The starting design is a 64-residue minibinder that rests its first helix against an M15 family peptidase from Paenibacillus.

Target: MKKVATLEEIKARSAPAFLNLNPALKYAGEKLIERCYERGVEIRITWGYRSAAQQQEMYKQGRTAASKAKGEKVVTQAKPGESNHNYGLAVDFVRIKGRYNMIADIDHDGIADWIEVVTQAKLLGSAWGGDRKSFKDYPHFEMMFRPDN

Starting design: MKLDPKEVPEVKNFEEFKFFLRVYLIDKGLIDPGERSPESVKIFREAAKTYFEEYKKNYSIFRR

The binder's Phe19 nestles among target Ala24, Leu25, Ala28, Gly125 and Met143, while its Phe20, Val23 and Tyr24 lie against target Tyr27. Binder Glu16, Arg22 and Asp27 add polar links to target Asn22, the Leu123 backbone and Lys31, respectively.

All structures and binding effects here are computed, and none has been tested experimentally. Each design adds substitutions to the incumbent, the best binder so far, and is compared with it.

## Positions 9, 11, 16 and 44

Does P9L/V11L/E16N/F44Y do anything to binding? Yes, it is predicted to weaken it greatly. Previously, binder Pro9 touched target Pro23, and binder Glu16 hydrogen-bonded to target Asn22. A shorter asparagine might miss that bond, but the variant cannot be placed reliably enough to tell.

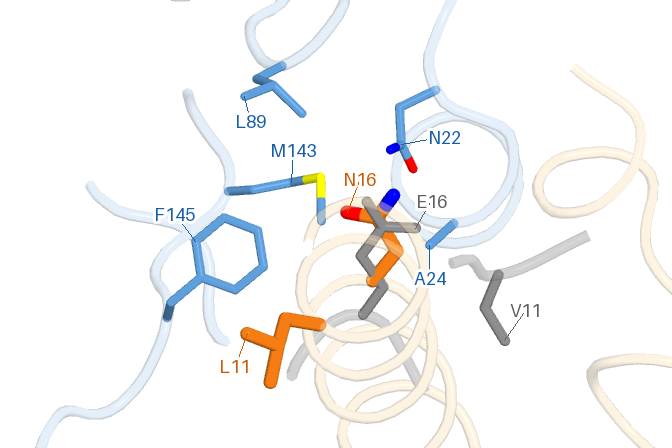
E16N and V11L near target Asn22, Ala24 and Phe145, with old side chains gray, new ones orange and target residues blue. Only one of the repeated predictions is pictured each time, with dashes for its possible hydrogen bonds; the description keeps to bonds found in a majority of the models.

## Positions 11 and 44

Is V11T/F44Y positive, negative or null for affinity? Strongly negative, by prediction. Binder residue 11 still just grazes target Ala24, and residue 44 still has no lasting contact. Binder Arg36 loses its hydrogen bond to the target's Lys122 backbone, but the contacts hardly explain so large a drop.

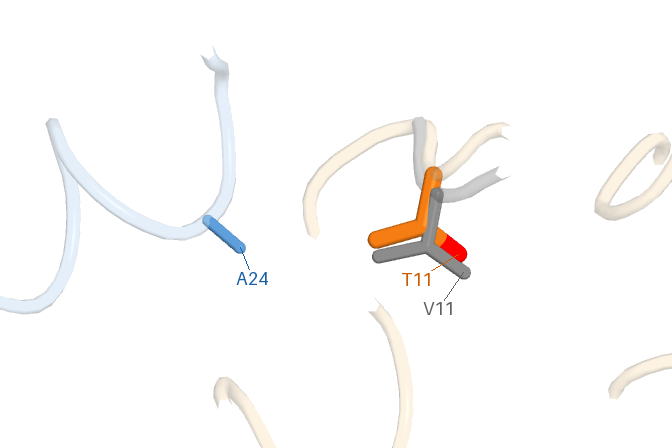
V11T beside target Ala24.

## Positions 18, 20, 24 and 33

Would K18M/F20L/Y24H/P33V hurt how the binder sticks? Yes, it's predicted to hurt badly. Binder Phe20 and Tyr24 both leaned on target Tyr27, and smaller side chains may cover that ring poorly. With no dependable model of the complex, that remains a guess.

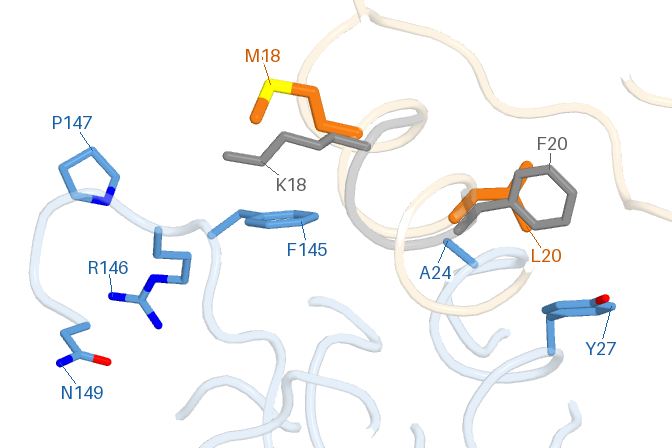
F20L and K18M with target Ala24, Tyr27 and Arg146.

## Positions 10, 15, 23 and 53

Does E10R/E15Q/V23A/E53A change binding? Yes, it is predicted to strengthen it, and this becomes the incumbent. Binder Ala23 keeps valine's contacts with target Tyr27 and Ala28 but gives up Lys31 and Leu124, while binder Phe20 gains target Ala24. The smaller residue may let the helix settle, though removing three negative charges could also matter.

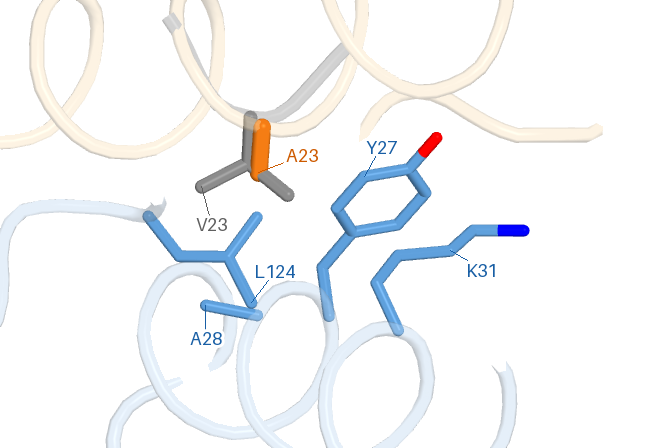
V23A among target Tyr27, Ala28, Lys31 and Leu124.

## Positions 23 and 24

How does A23L/Y24F rate for affinity? Strongly negative, the prediction says, and no convincing complex emerges. Leucine may crowd target Tyr27 and Ala28, where alanine fitted, but the lost hydroxyl of binder Tyr24 could also contribute.

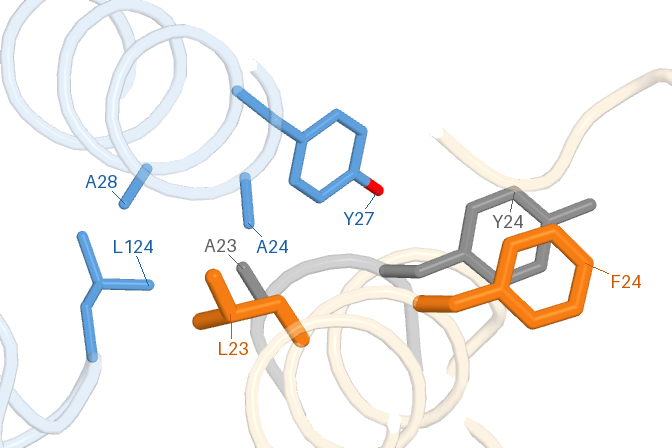
A23L and Y24F near target Tyr27 and Ala28.

## Positions 16 and 41

Would E16L/V41Y hurt the interaction? Yes, a large loss is expected. Leucine cannot reproduce the side-chain hydrogen bond from binder Glu16 to target Asn22, and tyrosine adds bulk where binder Val41 met target Asp148. The variant's position is too uncertain to separate these effects.

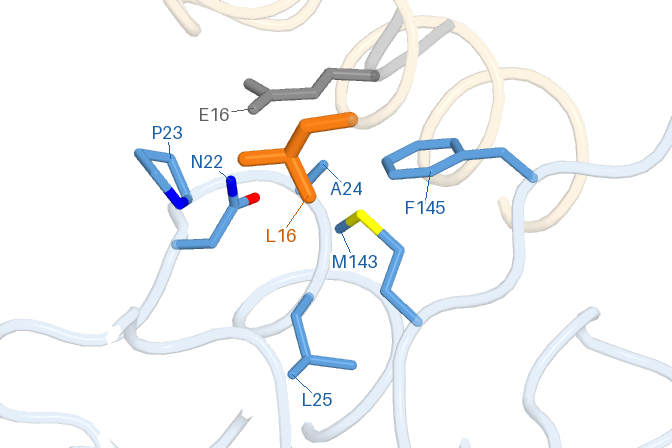
E16L, laid onto the earlier design's pose, near target Asn22, Met143 and Phe145.

## Positions 15, 16, 19 and 44

Does Q15N/E16M/F19Y/F44I affect binding? Yes, modeled binding is much weaker. Binder Tyr19 keeps phenylalanine's contacts and adds a hydrogen bond to target Ser126. However, binder Met16 loses the bond to target Asn22, and binder Ile44 drops phenylalanine's contact with target Asn149. A new hydrogen bond does not guarantee a better design.

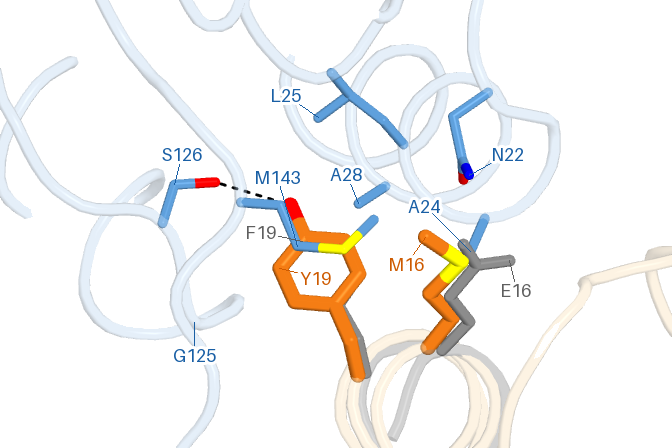
F19Y and E16M with target Asn22, Ser126 and Met143.

## Positions 9 and 26

Is P9A/I26L a gain, a loss or neither? A large predicted loss, with no trustworthy placement. Binder Pro9 lay against target Pro23, and binder Ile26 against target Leu124. Alanine may loosen the binder's loop, while leucine branches differently and may fit less well.

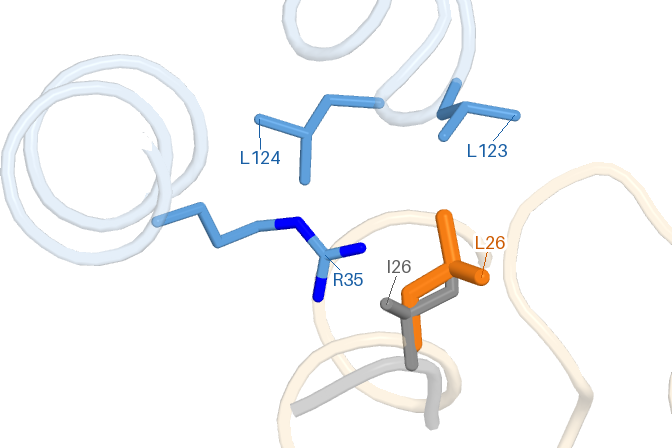
I26L near target Arg35, Leu123 and Leu124.

## Positions 36 and 44

Would R36E/F44L hurt binding? Yes, it's predicted to hurt. Binder residue 36 trades its hydrogen bond to the target's Lys122 backbone for a salt bridge with target Arg146, and binder Lys18 pairs with target Asp148. These gains may be offset as binder Arg22 nears the like-charged Arg146 and binder Leu44 loses target Asn149.

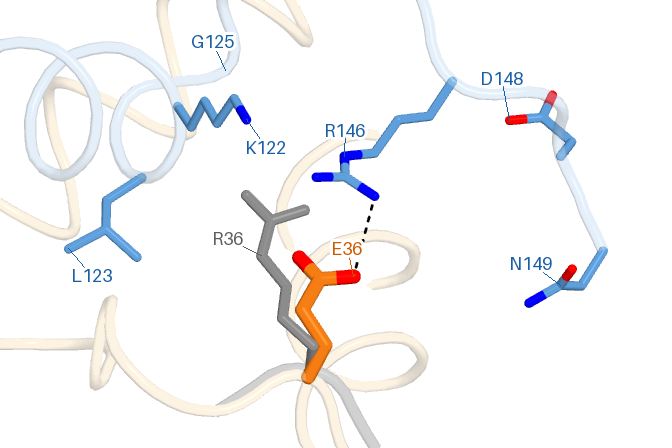
R36E with target Lys122 and Arg146.

## Positions 7, 10, 15 and 19

Does E7S/R10K/Q15N/F19M do anything to affinity? Yes, computed affinity falls sharply. Binder Met19 keeps target Met143 and finds Asn22 and Pro147, but leaves Ala24, Leu25, Ala28 and Gly125. Binder Asn15 loses target Phe145, and binder Arg22 loses its hydrogen bond. The flat phenylalanine ring plausibly anchored its neighbors in a way flexible methionine cannot.

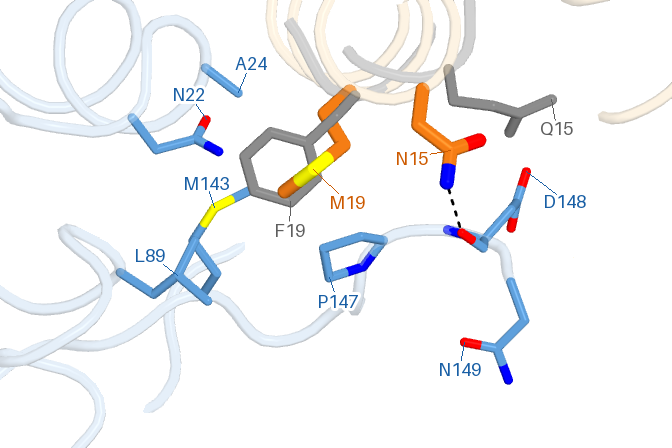
F19M and Q15N, with the old binder laid onto the new pose, near target Asn22, Met143 and Pro147.

## Positions 9, 24, 26 and 34

Where does P9T/Y24F/I26M/G34V leave affinity? Far lower, by prediction. It alters the binder residues touching target Pro23, Tyr27 and Leu124 all at once. The model settles on no clear arrangement, so the cause stays unresolved.

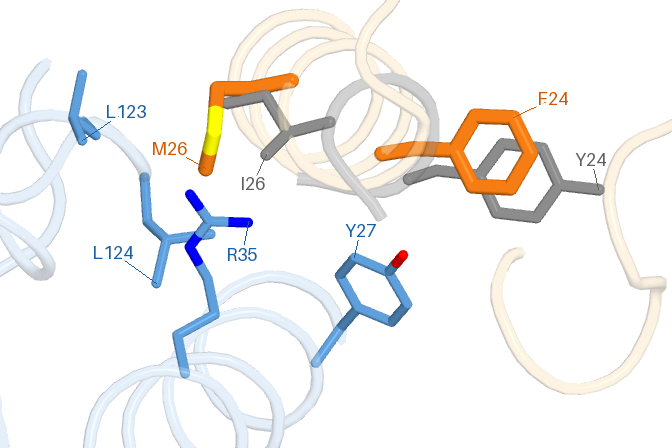
I26M and Y24F near target Tyr27 and Leu124.

## Positions 9 and 24

Would P9I/Y24I weaken the binder's hold? Yes, severely, according to the model, which cannot place it with confidence. Isoleucine offers neither proline's rigidity beside target Pro23 nor tyrosine's aromatic face against target Tyr27, so matching greasiness alone may not suffice.

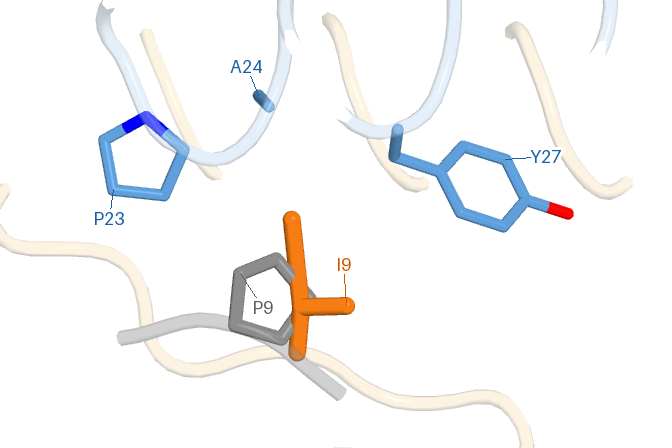
P9I near target Pro23, Ala24 and Tyr27.

## Positions 7, 23, 24 and 36

Does E7W/A23L/Y24D/R36H alter binding? Yes, it is predicted to weaken it greatly. The binder shifts: its Trp7 meets target Tyr27, and its His36 touches target Lys122, Ala127 and Met144. Binder residues 23 and 24 both leave Tyr27, and binder Glu16 loses target Asn22. The new contacts seem a poor trade for the helix's original seat.

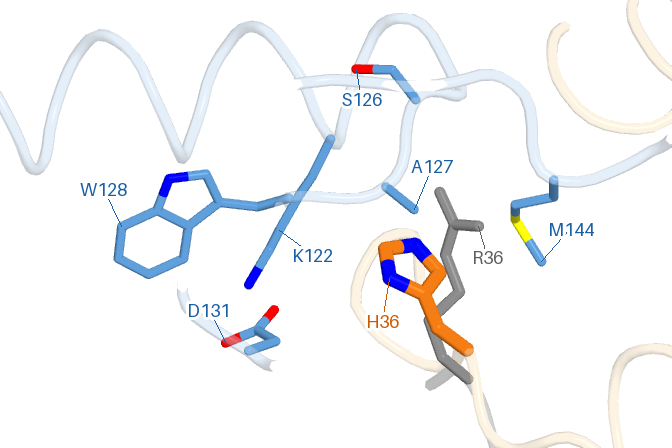
R36H, with the old binder laid onto the new pose, near target Lys122, Ala127 and Met144.

## Positions 13 and 34

Is N13T/G34Y positive, negative or null? Positive, the prediction says, and it becomes the incumbent. Binder Gly34 only brushed target Leu123, whereas tyrosine lays a ring against that hydrophobic side chain. This is the likelier source of the gain, although binder Thr13, with no stable target contact, could help indirectly.

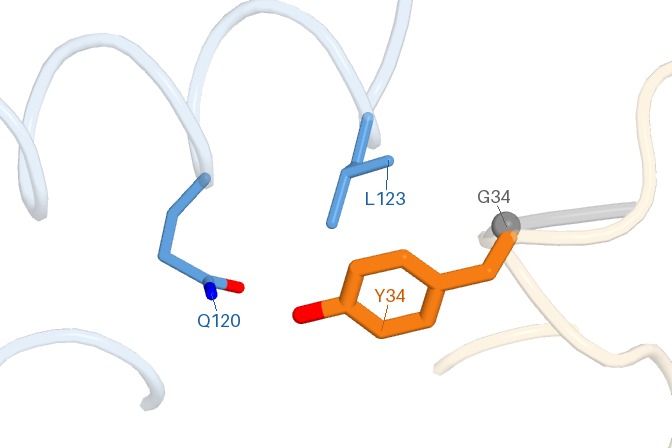
G34Y beside target Gln120 and Leu123.

## Positions 9, 24, 26 and 36

Would P9L/Y24E/I26Y/R36S hurt? Yes, predicted binding drops steeply, and the complex is poorly defined. Glutamate puts a charge where an aromatic ring met target Tyr27, and tyrosine may be too bulky against target Leu124, though neither effect is isolated.

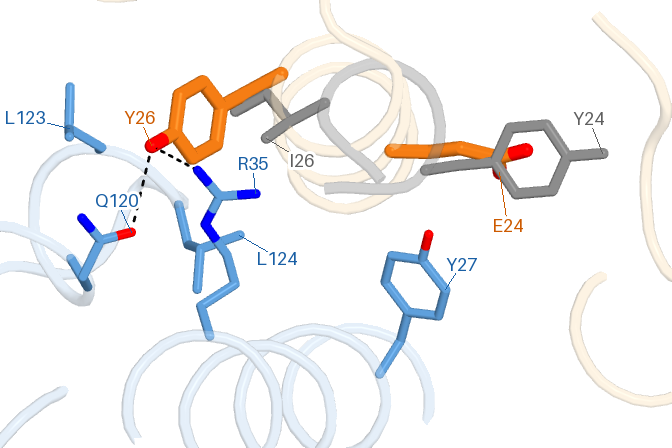
I26Y and Y24E near target Tyr27, Leu123 and Leu124.

## Positions 15, 27, 33 and 64

Does Q15S/D27N/P33Y/R64Y matter for binding? Yes, it is expected to weaken it considerably. Neutral Asn27 on the binder loses the salt bridge to target Lys31, and binder Tyr33 abandons target Leu123 to hydrogen-bond with Arg146. The whole binder moves, losing its Arg22 hydrogen bond and its Ala23 contact with target Ala28, which may explain the cost.

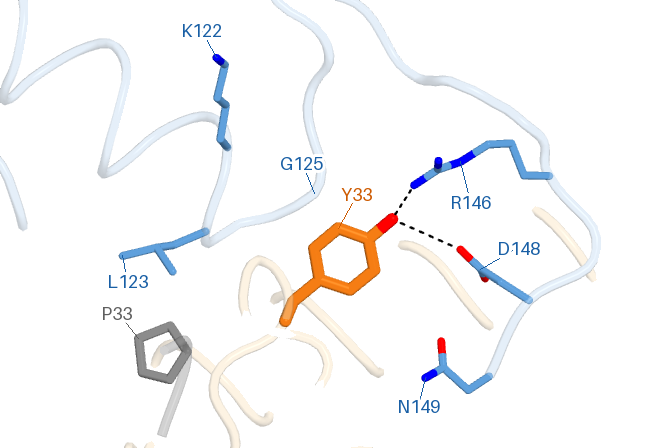
P33Y, with the old binder laid onto the new pose, near target Leu123 and Arg146.

## Positions 35, 43, 45 and 63

How does E35K/I43K/R45E/R63H rate? Most likely null in the prediction, so the incumbent stays. Only binder Arg45 had a lasting contact, including a hydrogen bond to the target's Asn149 backbone. That disappears while binder Glu7 gains a bond to target Tyr27, suggesting the Asn149 link is dispensable or compensated.

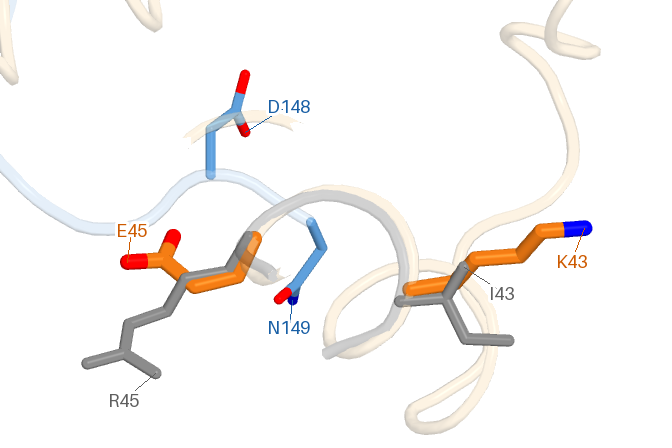
R45E and I43K near target Asp148 and Asn149.

## Positions 23 and 34

Would A23I/Y34M hurt how the binder sticks? Yes, it's predicted to hurt. Binder Ile23 reaches target Lys31 and Leu124, as valine once did, and binder Phe20 again lacks its contact with target Ala24. Binder Met34 only skims target Leu123. Extra bulk at 23, the lost ring at 34, or both could be responsible.

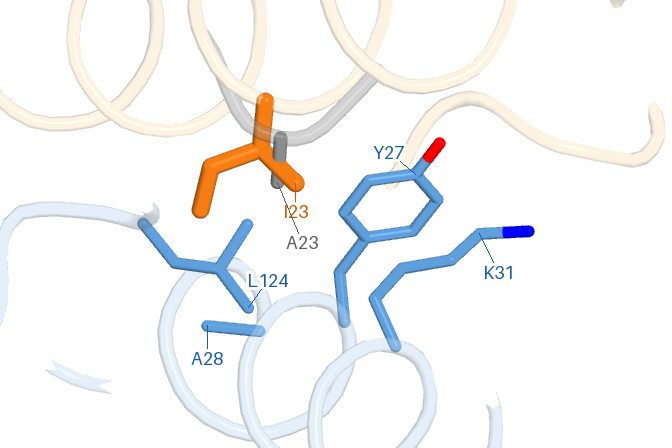
A23I among target Tyr27, Ala28, Lys31 and Leu124.

## What this target wants

The best design carries E10R/N13T/E15Q/V23A/G34Y/E53A. It is predicted to bind better than the start, with a confidently modeled interface.

Final design: MKLDPKEVPRVKTFQEFKFFLRAYLIDKGLIDPYERSPESVKIFREAAKTYFAEYKKNYSIFRR

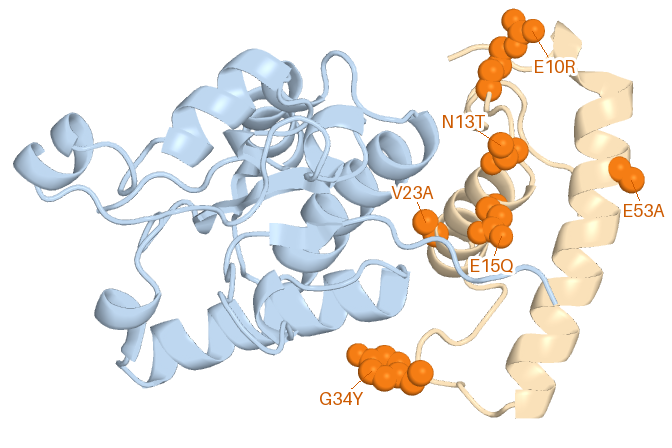
The final complex, with the target pale blue, the binder pale orange and side chains that differ from the start as orange spheres.

Because substitutions always came in groups, each position's preference is an inference. The predictions favor a binder helix with phenylalanine at 19, in the patch around target Ala24, Leu25 and Met143, and aromatic residues at 20 and 24 against target Tyr27. They favor a small alanine at 23 and isoleucine at 26 against target Leu124. In the binder's loops, they favor Pro9 on target Pro23, and Pro33 and Tyr34 on target Leu123.

Around this core, the favored designs keep polar links from binder Glu16 to target Asn22, binder Arg22 to the target's Leu123 backbone, and binder Asp27 to target Lys31. The outlying positions 35, 43, 45 and 63 look more tolerant. The predictions argue against bulk at 23, against replacing Pro9, Glu16, Phe19, Tyr24 or Ile26, and against gaining peripheral contacts at the expense of the helix's fit.